# Tuning a nanobody against EthD

The target is the ethyl tert-butyl ether degradation protein EthD from Pseudomonadota, possibly a single domain of it.

Target sequence: MEKIATGATHDDPTVTFYVIYTGGPDARFDRNWYVDHHLPLVMKSWSKYGLESVAALFRSGEQNGTQVICECNFRDMAAVHAAFDSPEAAAVMADVIHFTELMPQRLRVVPI

Starting nanobody: EVQLVESGGGLVQAGGSLRLSCVASGITIKNNYMAWYRQPPGNERDWVATIVADDTKYADSVKGRFTVSRDNAKNTLYLQMNSLEPEDTATYYCWDFRYQIWGQGTLVTVSS

The predicted pose of the binder on its target:
Amino acid sequence: MEKIATGATHDDPTVTFYVIYTGGPDARFDRNWYVDHHLPLVMKSWSKYGLESVAALFRSGEQNGTQVICECNFRDMAAVHAAFDSPEAAAVMADVIHFTELMPQRLRVVPI
Amino acid sequence: EVQLVESGGGLVQAGGSLRLSCVASGITIKNNYMAWYRQPPGNERDWVATIVADDTKYADSVKGRFTVSRDNAKNTLYLQMNSLEPEDTATYYCWDFRYQIWGQGTLVTVSS
Repeated sequence: MEKIATGATHDDPTVTFYVIYTGGPDARFDRNWYVDHHLPLVMKSWSKYGLESVAALFRSGEQNGTQVICECNFRDMAAVHAAFDSPEAAAVMADVIHFTELMPQRLRVVPI
Repeated sequence: EVQLVESGGGLVQAGGSLRLSCVASGITIKNNYMAWYRQPPGNERDWVATIVADDTKYADSVKGRFTVSRDNAKNTLYLQMNSLEPEDTATYYCWDFRYQIWGQGTLVTVSS
């Protein structure tokens, strides 16, 4: 009888954001800094606000367009707001100039 | 309601100076990752300068001539442009990462 969702893994859907870096294939993007310093900083800064995971994807090939994608999973939308409004947000974003001049764009996705 | 508005563009002789302003309304820009871009006539939008917290970075073509700064009390981003060249002719845009918004642009024309 009891609520089936409570006995299962039912939960609120997580919120996925992508941070996308778009430009030419020759634009500066320091992959080692990004993976070794930036992503750990993001996790350290925002996990307490509900950031659950980050993953980086680098474009294969030499075409213009999306060069790097960061998949950011948050517990819910309130967690997203808390992270981006946090005192730590400035330090997270300040690190971007250490690895790229490409404009970081956010894209929220909604699964179909 | 949420917007960035650029001003201060105009016609200037080569070697001259201009100061552009980007006033934010409906949002707070303190410490945000913000940038100036420019779009020369008939060309694509090019990165000019970035500011985040107190850190700045510049495109090679403007380094030493342009200075980006921010007045948090006035909620305004500035671009000081010195030693202007005809190649600096463009519509200049400010952009804010946190809110993912552009201003409408201000035209700078540098005559020889």

Numbering runs sequentially along each chain and follows no antibody scheme. The site on EthD combines a largely nonpolar helical surface (Phe84, Ala90, Met93, Ala94, Val96, Ile97) with a loop carrying Met103 and Pro104, leading to Arg106 on a strand. Arg28, Asp85 and Glu101 add further charges.

All structures and outcomes here come from computation, not experiment. Each mutant is made from, and compared with, the best design so far, called the reference.

## Mutant 1

With Val52→Leu and Asp55→Glu on the binder, predicted binding falls sharply. In the reference, CDR2's Val52 rests against the target's Met93 and Ala94, while Asp55 only grazes the helix. The mutant cannot be placed reliably. Both side chains grow, so crowding is plausible, but either could be responsible.

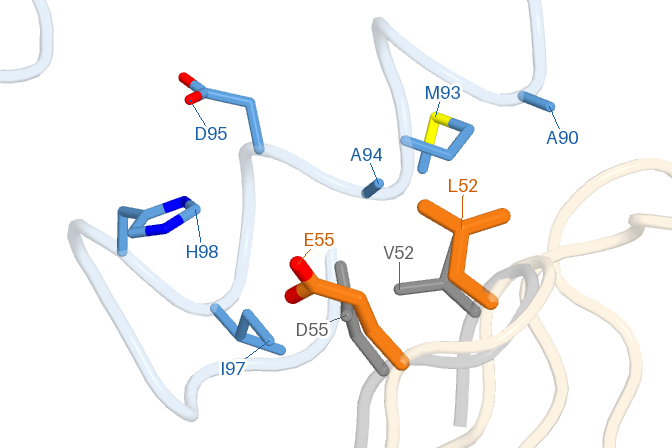
Val52→Leu and Asp55→Glu near target Met93, Ala94 and Ile97, with old side chains gray, new ones orange and target residues blue. Here and below, any dashes link polar atoms that lie close in one sampled model; the discussion ignores those that don't recur across predictions.

## Mutant 2

Carrying Phe97→Trp and Arg98→His in CDR3, the binder is predicted to bind more strongly. Trp97 keeps the phenylalanine's contacts with target Phe84, Met93, Pro104 and Arg106, gives up Gln105, and adds a hydrogen bond to the Pro104 backbone, which a phenyl ring cannot donate. His98 trades a salt bridge to target Asp85 for a hydrogen bond and retains the backbone bond to Arg106. The credit cannot be divided, and both substitutions enter the reference.

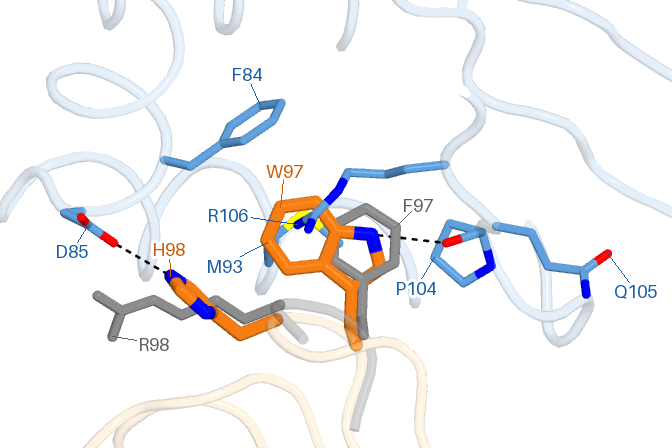
Phe97→Trp and Arg98→His with target Phe84, Asp85, Met93, Pro104 and Arg106.

## Mutant 3

The sequence containing Thr50→Asp and Lys57→Tyr is expected to bind far more loosely. Lys57 in CDR2 forms a salt bridge with target Glu101, lies along Ile97 and hydrogen-bonds to its backbone, despite the like charge of Arg28 nearby. No dependable complex emerges for the mutant. Tyrosine cannot supply that salt bridge, and Asp50 would put a charge near the target's nonpolar Ile97; either may hurt.

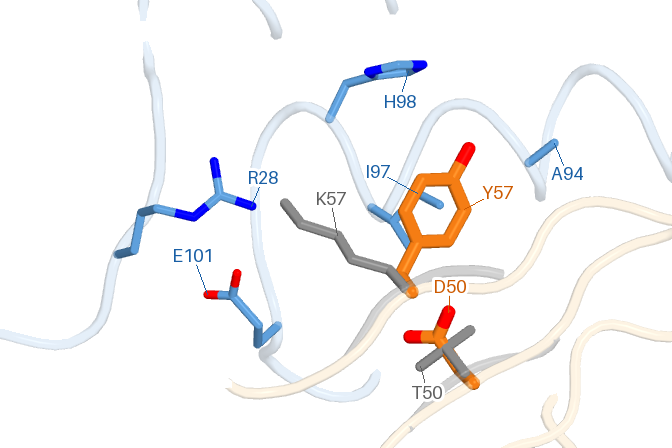
Lys57→Tyr and Thr50→Asp, overlaid on the reference pose, with target Arg28, Ile97 and Glu101.

## Mutant 4

If Tyr33→Met and Gln100→Glu are made, modelled recognition of EthD deteriorates badly. CDR1's Tyr33 spans target Met93, Val96 and Pro104, and CDR3's Gln100 lies against Gln105 and Arg106, hydrogen-bonding to the latter's backbone. The mutant's placement is too uncertain to show which change matters.

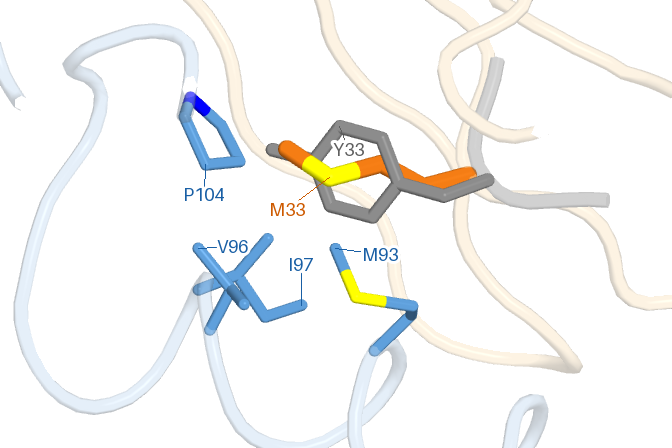
Tyr33→Met with target Met93, Val96 and Pro104.

## Mutant 5

Under Tyr33→Met alone, predicted affinity goes down. Methionine reaches target Met93 but not Val96 or Pro104, and the binder's Trp95 also loses Pro104. Tyrosine's full span seems necessary to bridge helix and loop. The drop is smaller than in mutant 4, so Glu100 appears to add harm in that background.

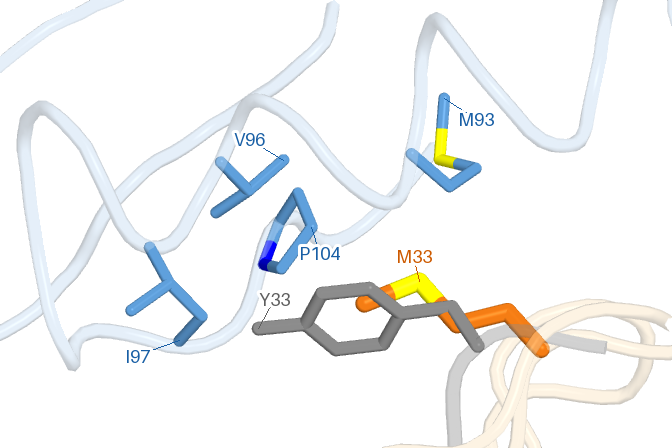
Tyr33→Met beside target Met93, Val96, Ile97 and Pro104.

## Mutant 6

Val52→Ile and His98→Asp send computed binding steeply down, and leave no trustworthy pose. Isoleucine adds bulk where valine already meets target Met93 and Ala94. Aspartate replaces the hydrogen-bond partner of target Asp85 with a like charge. Crowding and repulsion are both reasonable suspects.

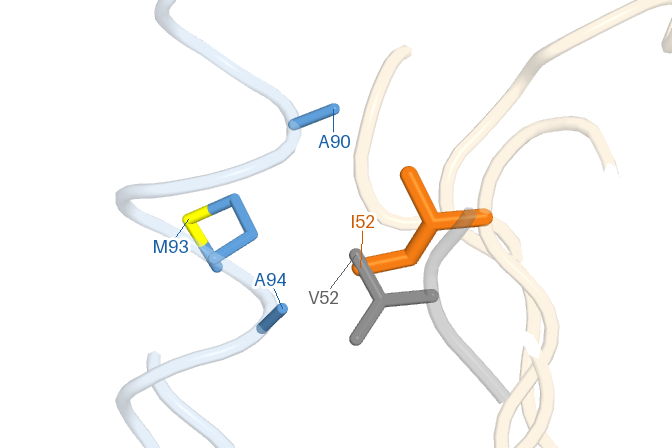
Val52→Ile with target Ala90, Met93 and Ala94.

## Mutant 7

With Tyr33→Phe and Gln100→Glu, the binder is predicted to bind more weakly. Glu100 gains a salt bridge to target Arg106 while losing Gln105, and the binder's Trp97 adds a backbone hydrogen bond to Arg106. Phe33, however, holds only target Met93, just as methionine did. This suggests that a ring alone is insufficient and the hydroxyl end matters, though the substitution is not isolated.

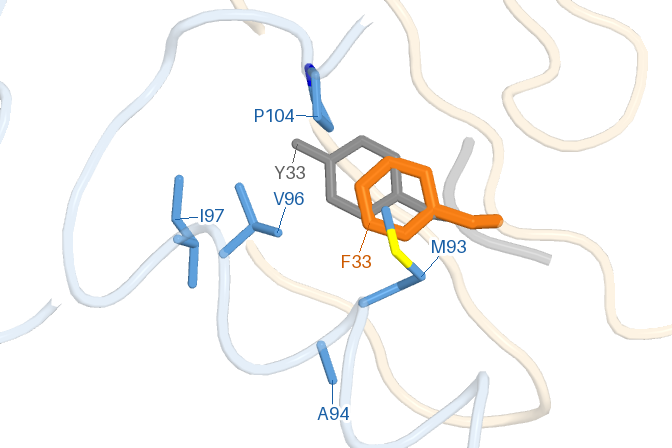
Tyr33→Phe with target Met93, Val96 and Pro104.

## Mutant 8

The sequence with Lys57→Arg and Gln100→Glu binds more loosely in the model. Arg57 reproduces lysine's contacts, including the salt bridge to target Glu101 and the proximity to Arg28. Glu100 pairs with target Arg106 but loses Gln105 and the backbone hydrogen bond. That exchange, or the bulkier cation, could be costly; the contacts do not settle it.

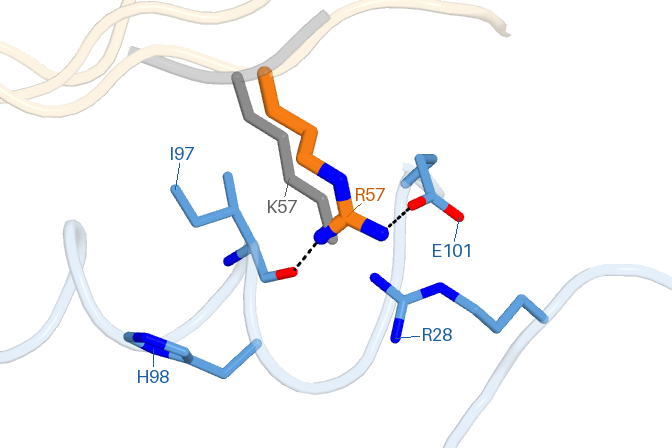
Lys57→Arg with target Arg28, Ile97 and Glu101.

## Mutant 9

Should Asn31→Phe and Trp95→Phe be made, predicted recognition worsens greatly. CDR3's Trp95 covers target Met103 and Pro104, whereas CDR1's Asn31 merely brushes Ala90. The mutant has no well-defined pose. A smaller ring at 95 may cover the loop poorly, and a ring at 31 may not fit.

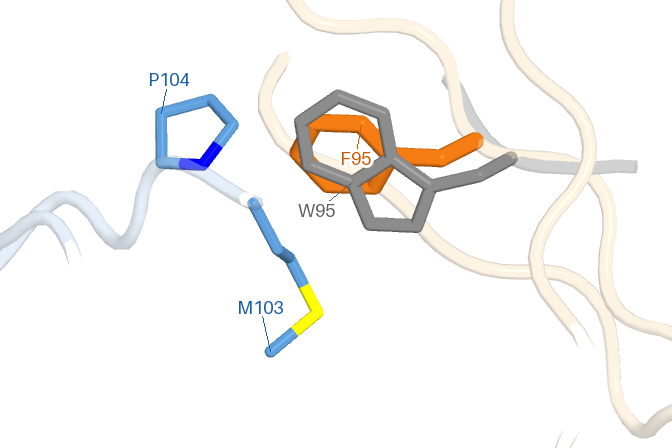
Trp95→Phe with target Met103 and Pro104.

## Mutant 10

Under Ala53→Tyr and His98→Glu, modelled affinity drops a long way, and the binder's position becomes uncertain. As in mutant 6, an acid replaces the histidine facing target Asp85, consistent with repulsion. But tyrosine is also a big addition to CDR2 beside target Ala90, so the cause stays open.

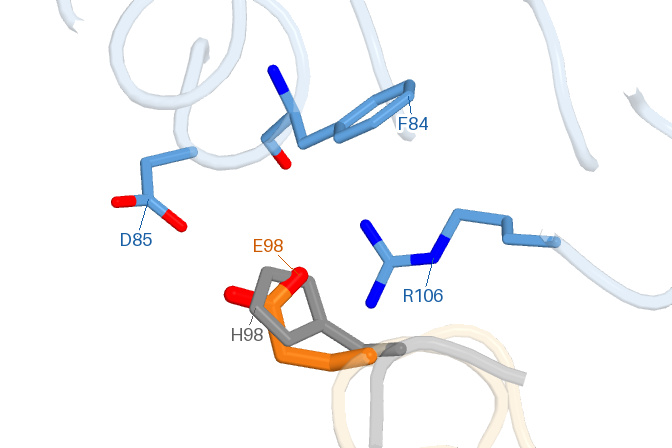
His98→Glu with target Phe84, Asp85 and Arg106.

## Mutant 11

Thr56→Val and Lys57→Glu lower predicted binding. Val56 has no persistent contact where threonine skimmed target Ile97. Glu57 still touches Ile97 but loses both the bond to its backbone and the Glu101 salt bridge. Elsewhere, the binder's Trp47 gains Ile97, and its Trp97 loses the hydrogen bond to Pro104. Pairing with target Glu101 apparently matters more than escaping Arg28's charge.

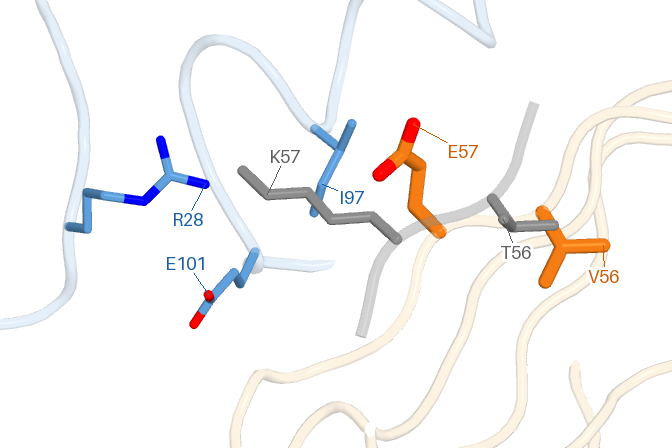
Lys57→Glu and Thr56→Val with target Arg28, Ile97 and Glu101.

## Mutant 12

With Asp55→Gly, the binder is predicted to bind much more strongly. Aspartate only grazed target Ala94, and glycine only grazes Ile97. The binder's Trp97 gains a backbone hydrogen bond to Arg106, while its Val52 loses Met93 and its Gln100 loses Gln105. These shifts hardly explain so large a gain. Glycine may relax the CDR2 turn, or help by removing a charge beside a nonpolar helix. This mutant becomes the reference.

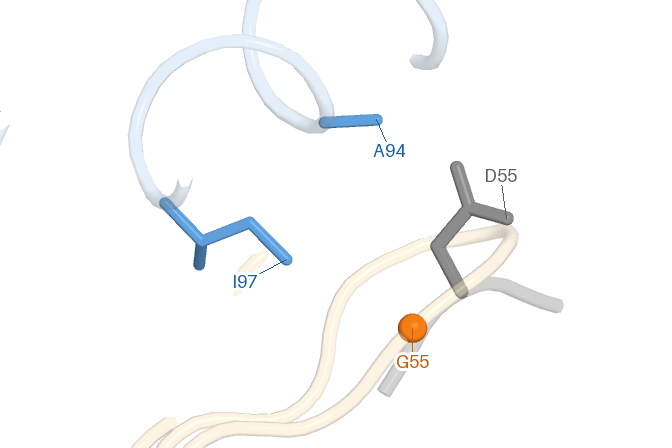
Asp55→Gly with target Ala94 and Ile97.

## Mutant 13

The sequence containing Tyr33→Phe and Trp97→Phe is expected to bind far less tightly, and yields no credible complex. In the reference, Trp97 reaches target Trp46, Phe84, Met93, Pro104 and Arg106. Since Tyr33 also meets Met93 and Pro104, trimming both aromatics probably weakens the same patch from two sides.

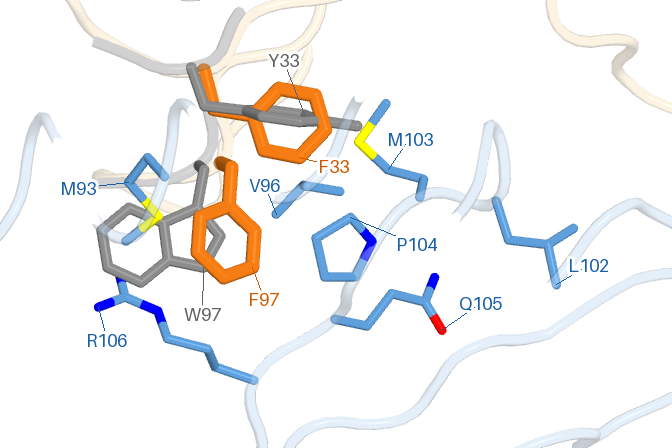
Trp97→Phe and Tyr33→Phe with target Met93, Val96, Pro104 and Arg106.

## Mutant 14

If Ala53→Ile and Gln100→Glu are made, predicted recognition improves. Ile53 makes a real nonpolar contact with target Ala90, which alanine scarcely reached. Glu100 exchanges its hydrogen bond to the target's Arg106 backbone for a salt bridge, and the binder's Trp95 loses Pro104. Glu100 also appeared in three weaker mutants, so the salt bridge cannot simply take the credit. Both substitutions are carried into the new reference.

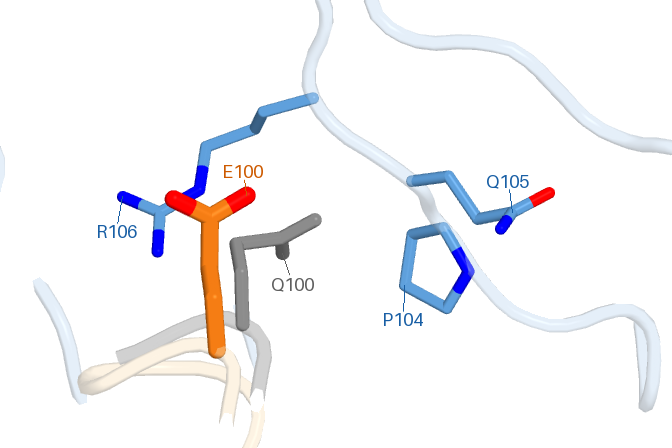
Gln100→Glu with target Pro104, Gln105 and Arg106.

## Mutant 15

Under Asn31→Asp, computed affinity holds roughly steady. Both side chains just skim target Ala90, and the new charge finds no partner. This peripheral position seems to tolerate a polar residue of similar size. The reference keeps Asn31.

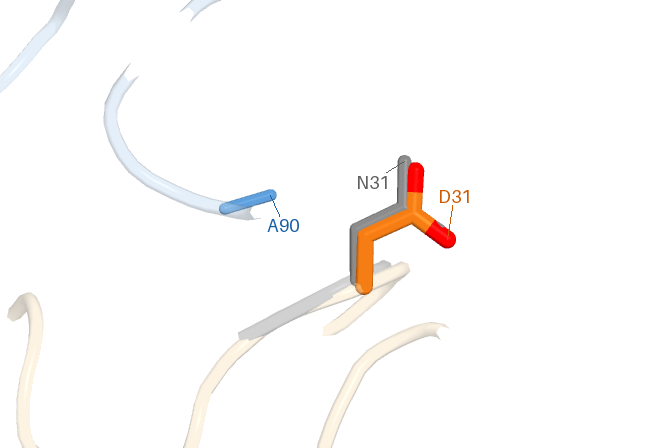
Asn31→Asp with target Ala90.

## Mutant 16

Val52→Leu by itself takes predicted binding far down. Valine now sits against target Ala94 and Ile97, and with leucine no reliable pose is found. This isolates a substitution from mutant 1 and agrees with mutant 6: the space against the helix probably suits valine and nothing larger.

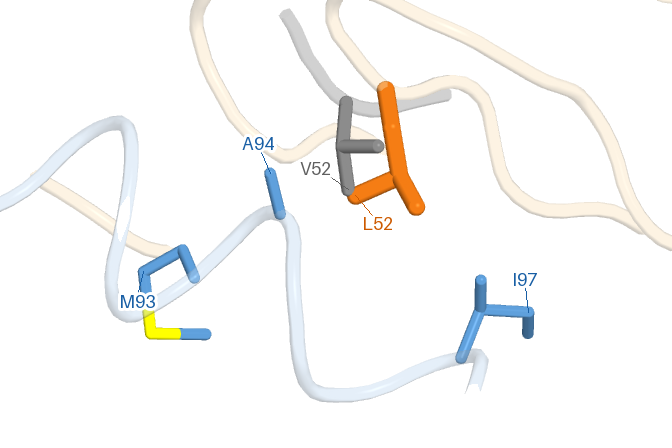
Val52→Leu with target Met93, Ala94 and Ile97.

## Mutant 17

Carrying Tyr33→Arg and Trp95→Thr, the binder is predicted to bind much more weakly, with its placement unresolved. Arginine would bring a charge to the nonpolar patch of target Met93, Val96 and Pro104, and threonine is probably too short to replace tryptophan against Met103. Their separate costs are unknown.

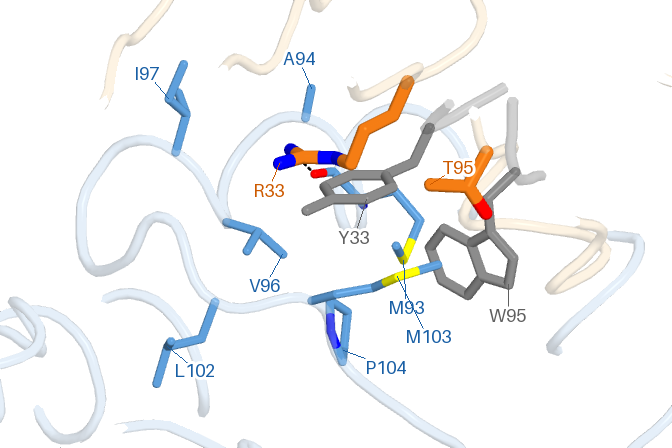
Tyr33→Arg and Trp95→Thr with target Met93, Val96, Met103 and Pro104.

## Mutant 18

The sequence with Asn31→Leu and Asp54→Phe binds far more loosely in the model. Phe54 in CDR2 settles against target Ala91 and Ala94, where aspartate hardly reached Ala94, while Leu31 loses the faint contact with Ala90. These contacts do not account for the loss, and added nonpolar contact evidently guarantees nothing.

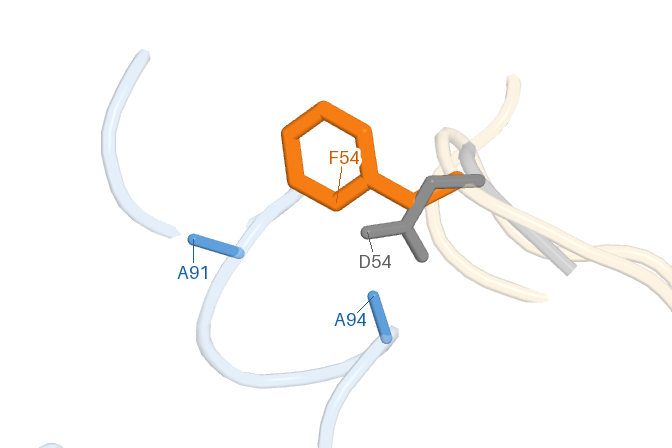
Asp54→Phe with target Ala91 and Ala94.

## What EthD wants from a binder

The best design is mutant 14, which carries Ala53→Ile, Asp55→Gly, Phe97→Trp, Arg98→His and Gln100→Glu. Its interface is modelled with confidence, and its predicted binding is far better than the starting nanobody's.

Final sequence: EVQLVESGGGLVQAGGSLRLSCVASGITIKNNYMAWYRQPPGNERDWVATIVIDGTKYADSVKGRFTVSRDNAKNTLYLQMNSLEPEDTATYYCWDWHYEIWGQGTLVTVSS

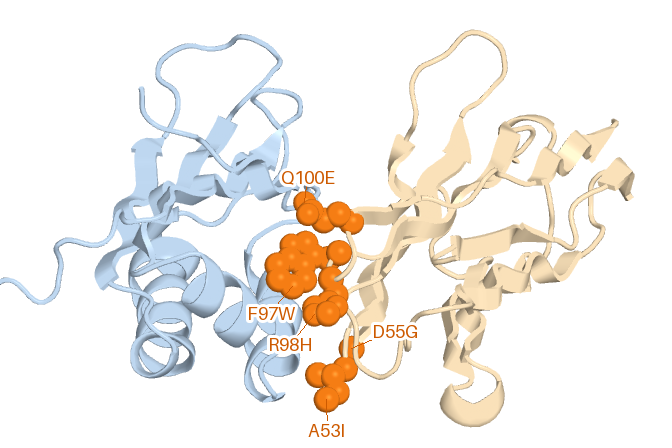
The final complex, with the target pale blue, the binder pale orange and side chains that differ from the start as orange spheres.

The predictions favor an aromatic core. The binder's Tyr33 bridges target Met93, Val96 and Pro104, and its Trp97 covers Phe84, Met93, Pro104 and Arg106. Its Trp95 meets Met103 alongside framework Tyr37 and Trp102, though those two were never varied.

Along the helix, they favor a close fit from CDR2: valine at 52 against target Ala94 and Ile97, isoleucine at 53 against Ala90, and glycine at 55, the only gain traced to a single substitution.

At the polar margins, they favor binder Lys57 opposite target Glu101 and His98 opposite Asp85. Glu100 opposite Arg106 belongs to the best design, but its own benefit is unproven.

They argue against replacing the binder's Tyr33 or enlarging its Val52. With less certainty, because these changes came in pairs, they also disfavor shrinking either CDR3 tryptophan, replacing Lys57, putting an acid at 98, and placing bulky nonpolar residues at 31 or 54.